# Fitting a two-helix minibinder to a GNAT acetyltransferase

A surface that mixes oily side chains with charged ones asks two things of a binder. The nonpolar patches need covering with groups of the right shape, while the charged groups need either a partner or continued access to water. The target here, a GNAT family N-acetyltransferase from Bacillota, poses that problem. Its site includes hydrophobic residues such as W19, F29, L38 and Y45, set among aspartates, glutamates and lysines.

The target sequence: MIEYRIANRNEIDEVFEVWKESVKATHDFLKEQDFDELKLQLRDYLDKVVIEVAYDTELKSILGFANVKDNNLNMLFLHPDSIGRGIGSSLFDYMMEKYSFLSLDVNKDNPKAKEFYLHKGFKVVSESPTDDDGRPYPILHMKKEL

The starting binder, 68 residues long: SSMSPEELEAMRRLLKAMKKVIEEMEEEYLERREAGDDDDEEEDRRLKEALEEAKRMYYRLKRRVDNQ

Predicted starting complex, target first:
Amino acid sequence: MIEYRIANRNEIDEVFEVWKESVKATHDFLKEQDFDELKLQLRDYLDKVVIEVAYDTELKSILGFANVKDNNLNMLFLHPDSIGRGIGSSLFDYMMEKYSFLSLDVNKDNPKAKEFYLHKGFKVVSESPTDDDGRPYPILHMKKEL
Amino acid sequence: SSMSPEELEAMRRLLKAMKKVIEEMEEEYLERREAGDDDDEEEDRRLKEALEEAKRMYYRLKRRVDNQ
Repeated sequence: MIEYRIANRNEIDEVFEVWKESVKATHDFLKEQDFDELKLQLRDYLDKVVIEVAYDTELKSILGFANVKDNNLNMLFLHPDSIGRGIGSSLFDYMMEKYSFLSLDVNKDNPKAKEFYLHKGFKVVSESPTDDDGRPYPILHMKKEL
Repeated sequence: SSMSPEELEAMRRLLKAMKKVIEEMEEEYLERREAGDDDDEEEDRRLKEALEEAKRMYYRLKRRVDNQ
């Protein structure tokens, strides 16, 4: 029912649409021209990295995608319609099985994501502040112990 | 090890595009507040929350580039 695999080259446009829907709240406030440039640069980036998908063979659609680089989980995004179906957990488990990644980063002010990774066997090992004129966005660095 | 040169340059271009989006959203938020139009506080709250989410994503990705 759900197929976990590397995205086909002709699926990159659909991967971008999954990303776009996952950030729809941000997208709703953009001018068309500013969003067009973001789309171009994101598609270019996605074309240069290995993207894994959760594909629903009955719906014939991508439910989510992820990327691992340098032993780190870099991206994991879900189509909003897939939330609440356990797809995020099963995509994460697939990526762990295939890539054996040992590290990831999570924003400190996202405690739900932190708790998810704790349940997956990761723990916080350090924190990096981010300086910004208006507001810091500190990052928790998490690792899985062997 | 680290991102390839091509991957790194693509990420830098993506970050630049994301920063421009954030700056446009910040400008819109300030314009809505300065106009004194308070009849849609829910929409202003949604814009602020979307702006914060975009910033969180931006700075998480930027840290990866800065550590290269």

The binder meets the target with two helices. A script chooses the replacements, and each variant is built on and compared with the baseline, meaning the best design so far. Every structure and every change in binding described here comes from a computer model that scores predicted interfaces, with nothing measured.

## R13->M

Binder R13, on the first helix, lies against target Q41, hydrogen bonds to it and forms a salt bridge with target D44. It also sits near the like charge of target K48.

With methionine here, the variant is far inferior by the score, and the model cannot place it reliably. Methionine removes any repulsion from K48, but it probably gives up more by losing the arginine's polar partnerships.

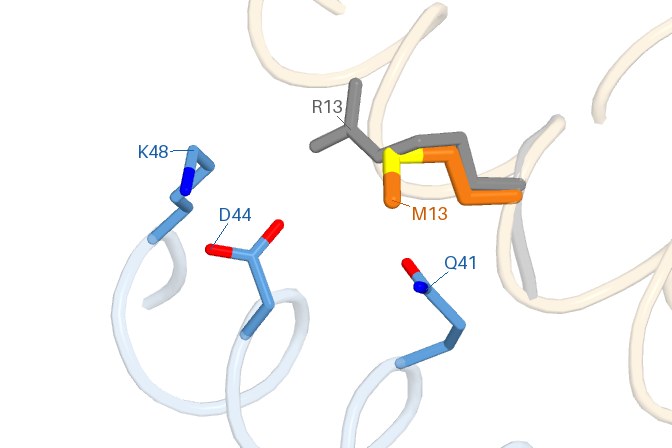
R13->M overlaid on the earlier design's pose, with the old side chain in gray, the new one in orange, and target Q41, D44 and K48 in blue. Here and below, any dashes link polar atoms that lie close in one sampled model; some don't hold up in repeat predictions, and the text doesn't count them.

## L14->I

The next binder residue, L14, nestles against target Q41, L42 and Y45. Isoleucine has the same atoms in a different arrangement.

The modelled interaction gets much weaker, and no dependable pose emerges. Isoleucine branches closer to the backbone, so it may fit this patch poorly and sit less comfortably in the helix.

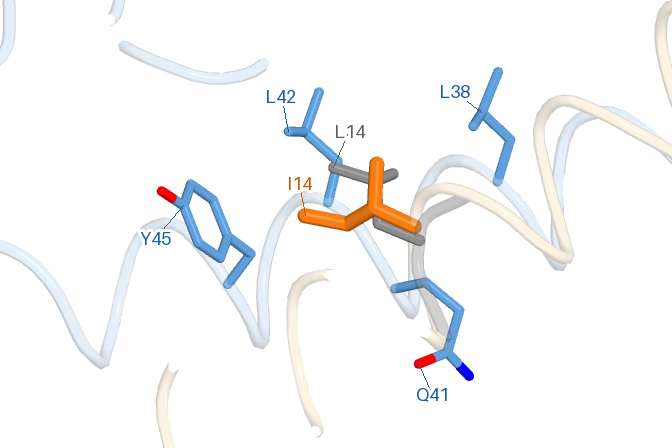
L14->I overlaid on the earlier design's pose, beside target L38, Q41, L42 and Y45.

## R13->L

This variant puts leucine, a good helix former, in place of the binder arginine that pairs with target Q41 and D44.

By the score it is far inferior, and its placement is uncertain. Two differently shaped nonpolar side chains have now fared badly here, which suggests that the arginine's charged, hydrogen-bonding tip matters.

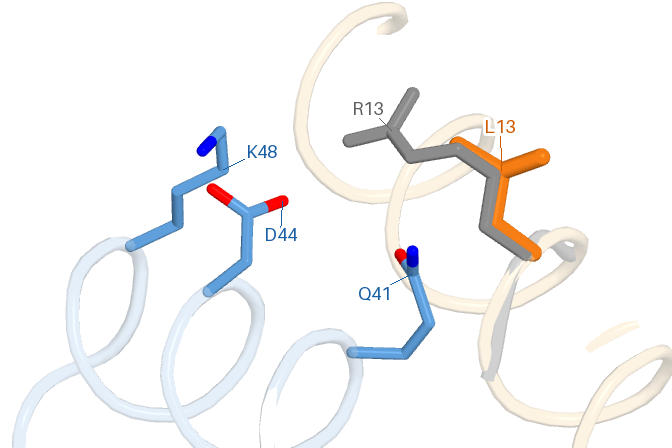
R13->L overlaid on the earlier design's pose, near target Q41, D44 and K48.

## A54->N

Binder A54, on the second helix, makes no consistent contact with the target. Asparagine adds a short polar side chain.

The modelled interaction weakens sharply, leaving no trustworthy pose. There is no lost contact to blame, though asparagine is a poor helix former and its amide may lack a partner here.

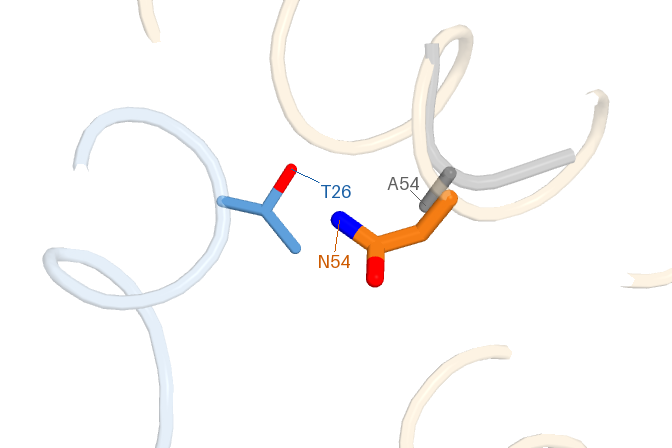
A54->N overlaid on the earlier design's pose, with target T26.

## E24->M and R46->Y

Binder E24 forms a salt bridge with target K31 and rests against the like-charged target D34. Binder R46 pairs with target D28 and leans on F29.

Together, the replacements are far inferior by the score, and the model finds no convincing arrangement. Trading both salt bridges for uncharged side chains is a plausible cause, but the two effects cannot be separated.

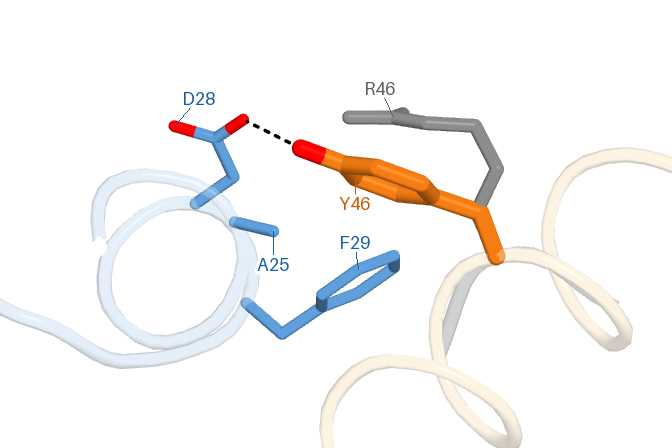
R46->Y, with target A25, D28 and F29.

## L47->E and A54->G

Binder L47 lies on the ring of target F29, while binder A54 has no regular partner.

The modelled interaction again becomes much weaker, with no reliable pose. Glutamate would put a charge against an aromatic face, and glycine tends to loosen a helix, so either could be responsible. With so many different replacements unsettling it, the starting pose may itself be marginal.

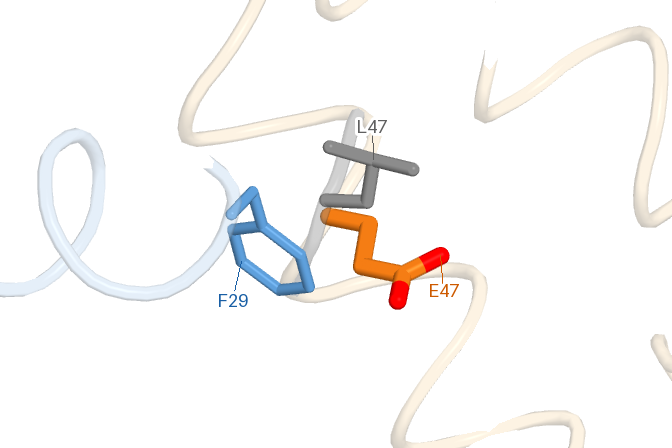
L47->E overlaid on the earlier design's pose, next to target F29.

## E27->D and A54->L

Neither binder residue has a steady contact with the target. This variant shortens an acid on the first helix and enlarges a nonpolar side chain on the second.

It is superior by the score and becomes the baseline, so both replacements carry forward. Binder D27 still has no steady partner, while L54 just reaches target W19. Elsewhere, hydrogen bonds from binder S2 to target D70 and from binder R64 to target N74 disappear. Leucine may be filling a hydrophobic gap that alanine leaves open, but the contact is light and neither replacement is tested alone.

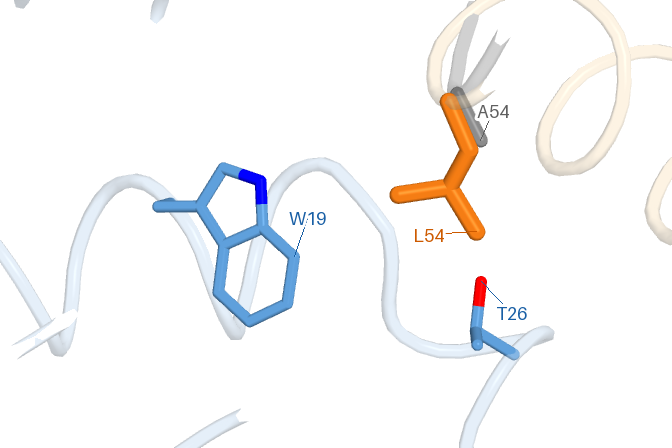
A54->L, with the old binder overlaid on the new pose, near target W19 and T26.

## K16->R and E43->A

Binder K16 has no lasting contact with the target, and binder E43 rests against target F29.

The pair makes the modelled interaction much weaker. Neither R16 nor A43 holds a contact, although binder R63 now leans on target D105. Lost coverage of F29 is the visible cost, but this variant cannot show which replacement matters.

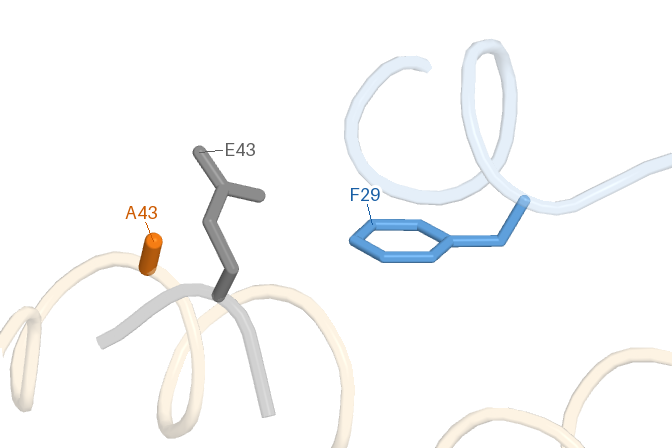
E43->A, beside target F29.

## E28->D

Binder E28 lies against target F29. Aspartate keeps the charge and removes one methylene.

The result is inferior by the score. The shorter side chain only grazes F29, and a restored hydrogen bond from binder R64 to target N74 does not compensate. Glutamate's extra length probably helps cover the ring, and it also suits a helix better.

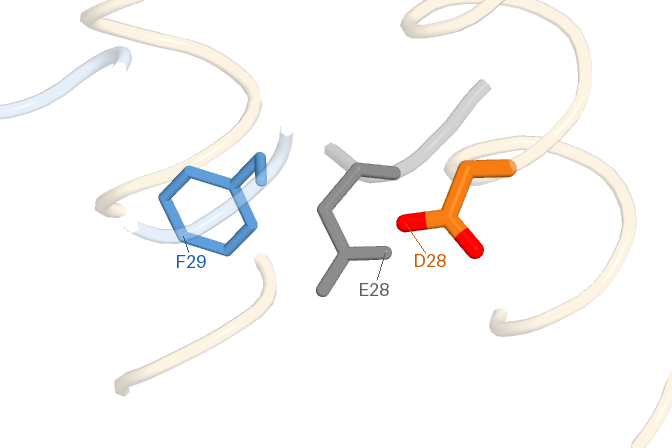
E28->D, beside target F29.

## A17->Y and R46->F

Binder A17 sits against target E37, L38 and Q41. In the current baseline, binder R46 only brushes target A25.

With both aromatics installed, the modelled interaction is much weaker. Binder Y17 meets the same residues that alanine does, F46 skims target K24 and F29, and binder R64 gains contacts with target N72 and N74. Tyrosine may crowd a spot where the helices approach closely, though the phenylalanine could share the blame.

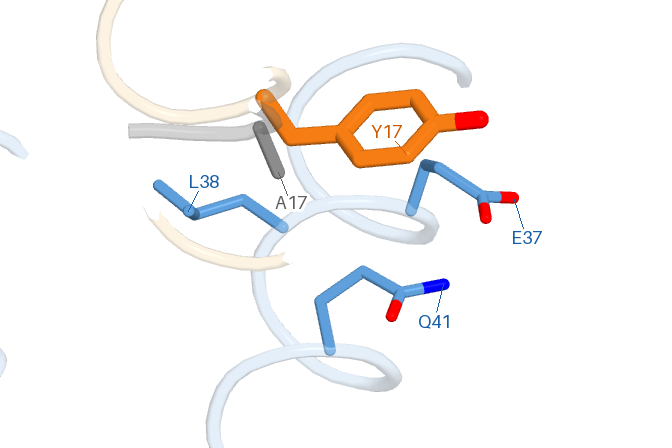
A17->Y, among target E37, L38 and Q41.

## E43->D and R46->K

Both replacements preserve charge. Binder E43 rests on target F29, and binder R46 makes glancing contact with target A25.

The score is essentially unchanged, so the baseline stays. Binder D43 has only a light touch on F29, and K46 brushes A25 as arginine does. These positions seem to tolerate conservative changes, at least in combination.

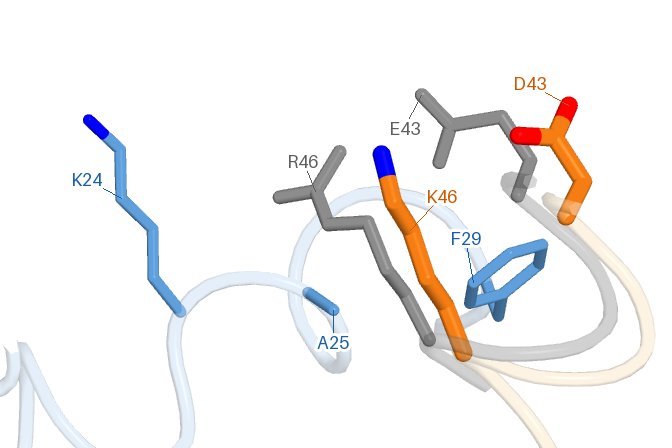
R46->K and E43->D, with target K24, A25 and F29.

## L54->Y

Binder L54 just reaches target W19. Tyrosine offers a larger surface and a hydroxyl group.

This variant is far inferior by the score, even though Y54 presses against target W19, T26 and L38. More contact need not mean a better fit: the ring may be too bulky, or its hydroxyl may be buried without a partner. Of the side chains tried here, medium-sized, nonpolar leucine appears to suit the space best.

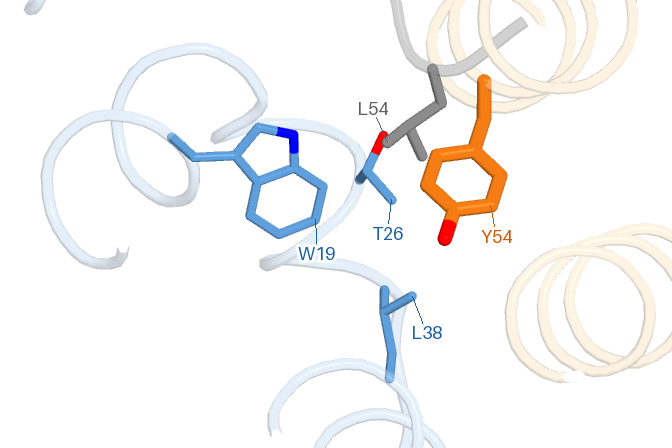
L54->Y, among target W19, T26 and L38.

## E6->Q

Binder E6, near the start of the first helix, lightly touches target K48. Glutamine keeps the shape and drops the charge.

The modelled interaction gets weaker. Q6 still grazes K48, and new hydrogen bonds link binder K55 to target Y137 and binder R64 to target N74. The contacts do not account for the decline, though a lost attraction to the lysine might.

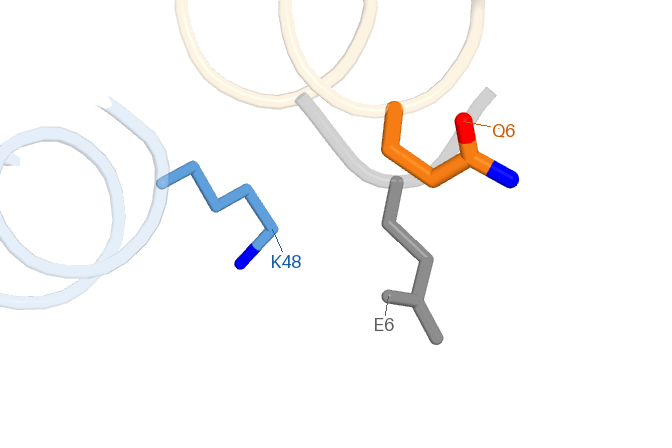
E6->Q, near target K48.

## R64->E

Near the end of the second helix, binder R64 lies against target D70 and N74 and forms a salt bridge with D70. Glutamate reverses its charge.

The modelled interaction gets stronger, and this variant becomes the baseline. Binder E64 hydrogen bonds to target N72, while sitting close to the like charge of D70. Farther away, binder E24 now rests on target K31 and hydrogen bonds to its backbone, and binder L47 gains contact with target T26. Local charge alone would predict a loss, so the benefit may come from the new hydrogen bond and a small resettling of the whole binder.

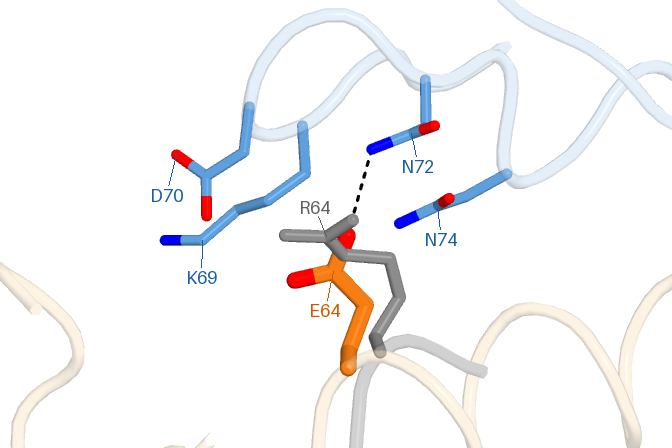
R64->E, with target K69, D70, N72 and N74.

## K16->R

Binder K16 still has no steady target contact, and here it changes to arginine on its own.

By the score, the variant is far inferior. R16 finds no partner either, but the salt bridge between binder K20, one helical turn away, and target D34 is lost. The effect seems indirect, and its mechanism is unclear. It also suggests that K16->R could account for the earlier decline when paired with E43->A.

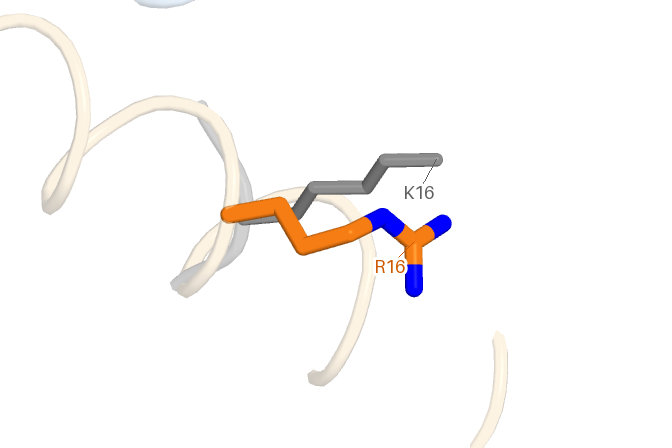
K16->R, with no target residue close enough to be drawn.

## E7->S

Binder E7 forms a salt bridge with target K69. Serine is shorter and neutral.

The modelled interaction becomes much weaker. S7 keeps no regular contact with the target, so the salt bridge probably helps anchor this end of the first helix.

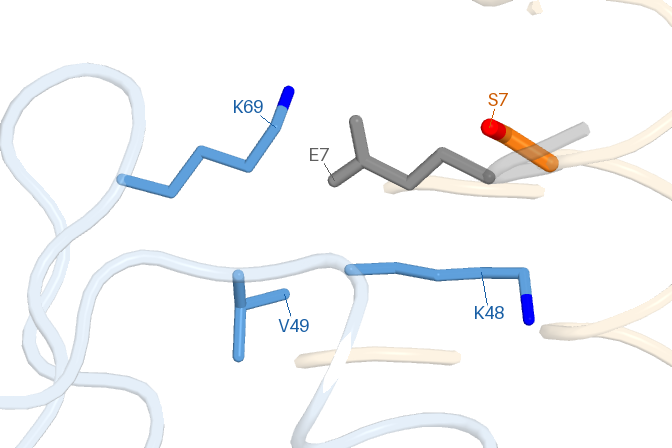
E7->S, with target K48, V49 and K69.

## E43->A and V65->L

In this baseline, binder E43 sits near the like-charged target D28. Binder V65 has no consistent target contact.

The modelled interaction stays about as strong, and neither replacement is kept. Neither A43 nor L65 engages the target. Removing the possible repulsion brings no evident gain, and position 43 again looks tolerant.

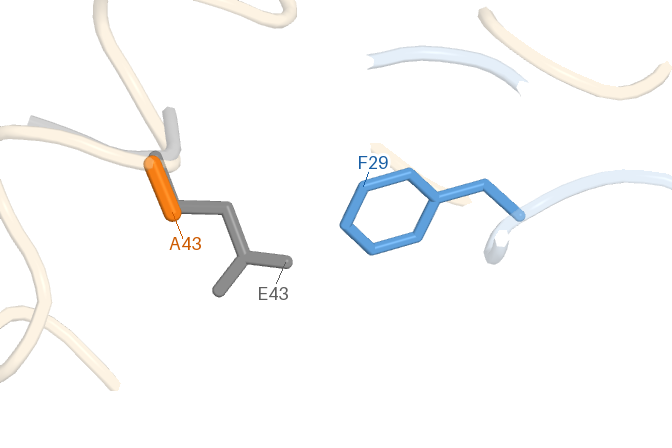
E43->A, near target F29.

## L47->Q

Binder L47 lies against target T26 and F29. Glutamine is polar but uncharged.

The variant comes out about level by the score, leaving the baseline in place. Q47 keeps contact with F29 and meets target A25 instead of T26. Its methylenes can probably cover the ring well enough to stand in for leucine.

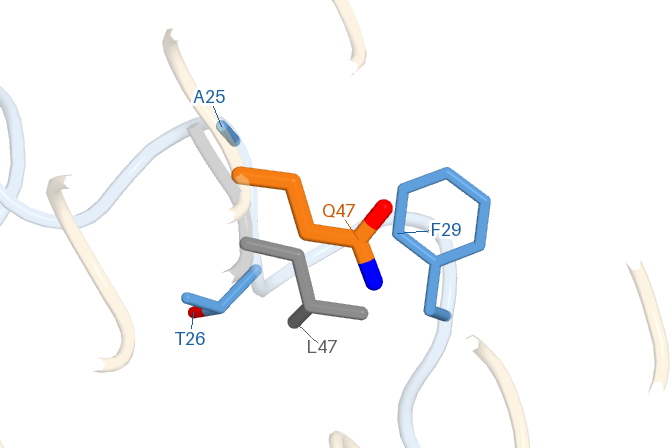
L47->Q, with target A25, T26 and F29.

## The resulting design

The best design carries E27->D, A54->L and R64->E. It is far superior to the start by the score, and the model is confident in its interface.

Its sequence: SSMSPEELEAMRRLLKAMKKVIEEMEDEYLERREAGDDDDEEEDRRLKEALEELKRMYYRLKREVDNQ

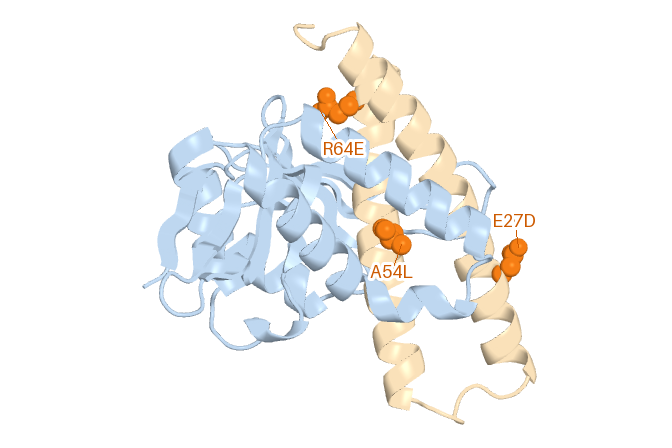
The whole final complex, with the target in pale blue, the binder in pale orange and the side chains that differ from the start as orange spheres.

In this final model, binder L54 rests on target W19 and V23, and binder D27 forms a salt bridge with target R135. Either replacement could therefore contribute to the gain they made together.

## What this target wants from a binder

On the binder's first helix, the predictions favor an acid at position 7 for target K69, arginine at 13 for target Q41 and D44, and leucine at 14 against target L42 and Y45. They also prefer glutamate to glutamine at 6, near target K48, and to aspartate at 28, against target F29. Lysine is favored over arginine at 16, despite having no direct contact. Keeping position 17 small looks prudent, though that evidence comes from a double replacement.

On the second helix, they favor a medium-sized hydrophobic side chain at 54, facing target W19, and glutamate over arginine at 64, beside target N72. Binder M57, R60 and R63 also take part in the modelled interface, meeting target F77 and D105, but are never varied. Positions 43 and 65 appear forgiving, 46 accepts lysine in the pairing tried, and 47 accepts glutamine.

The predictions argue against removing the charged anchors at 7 and 13, putting isoleucine at 14, or placing asparagine or tyrosine at 54. Across this site, they favor side chains matched in length and shape over those that simply touch more of the target.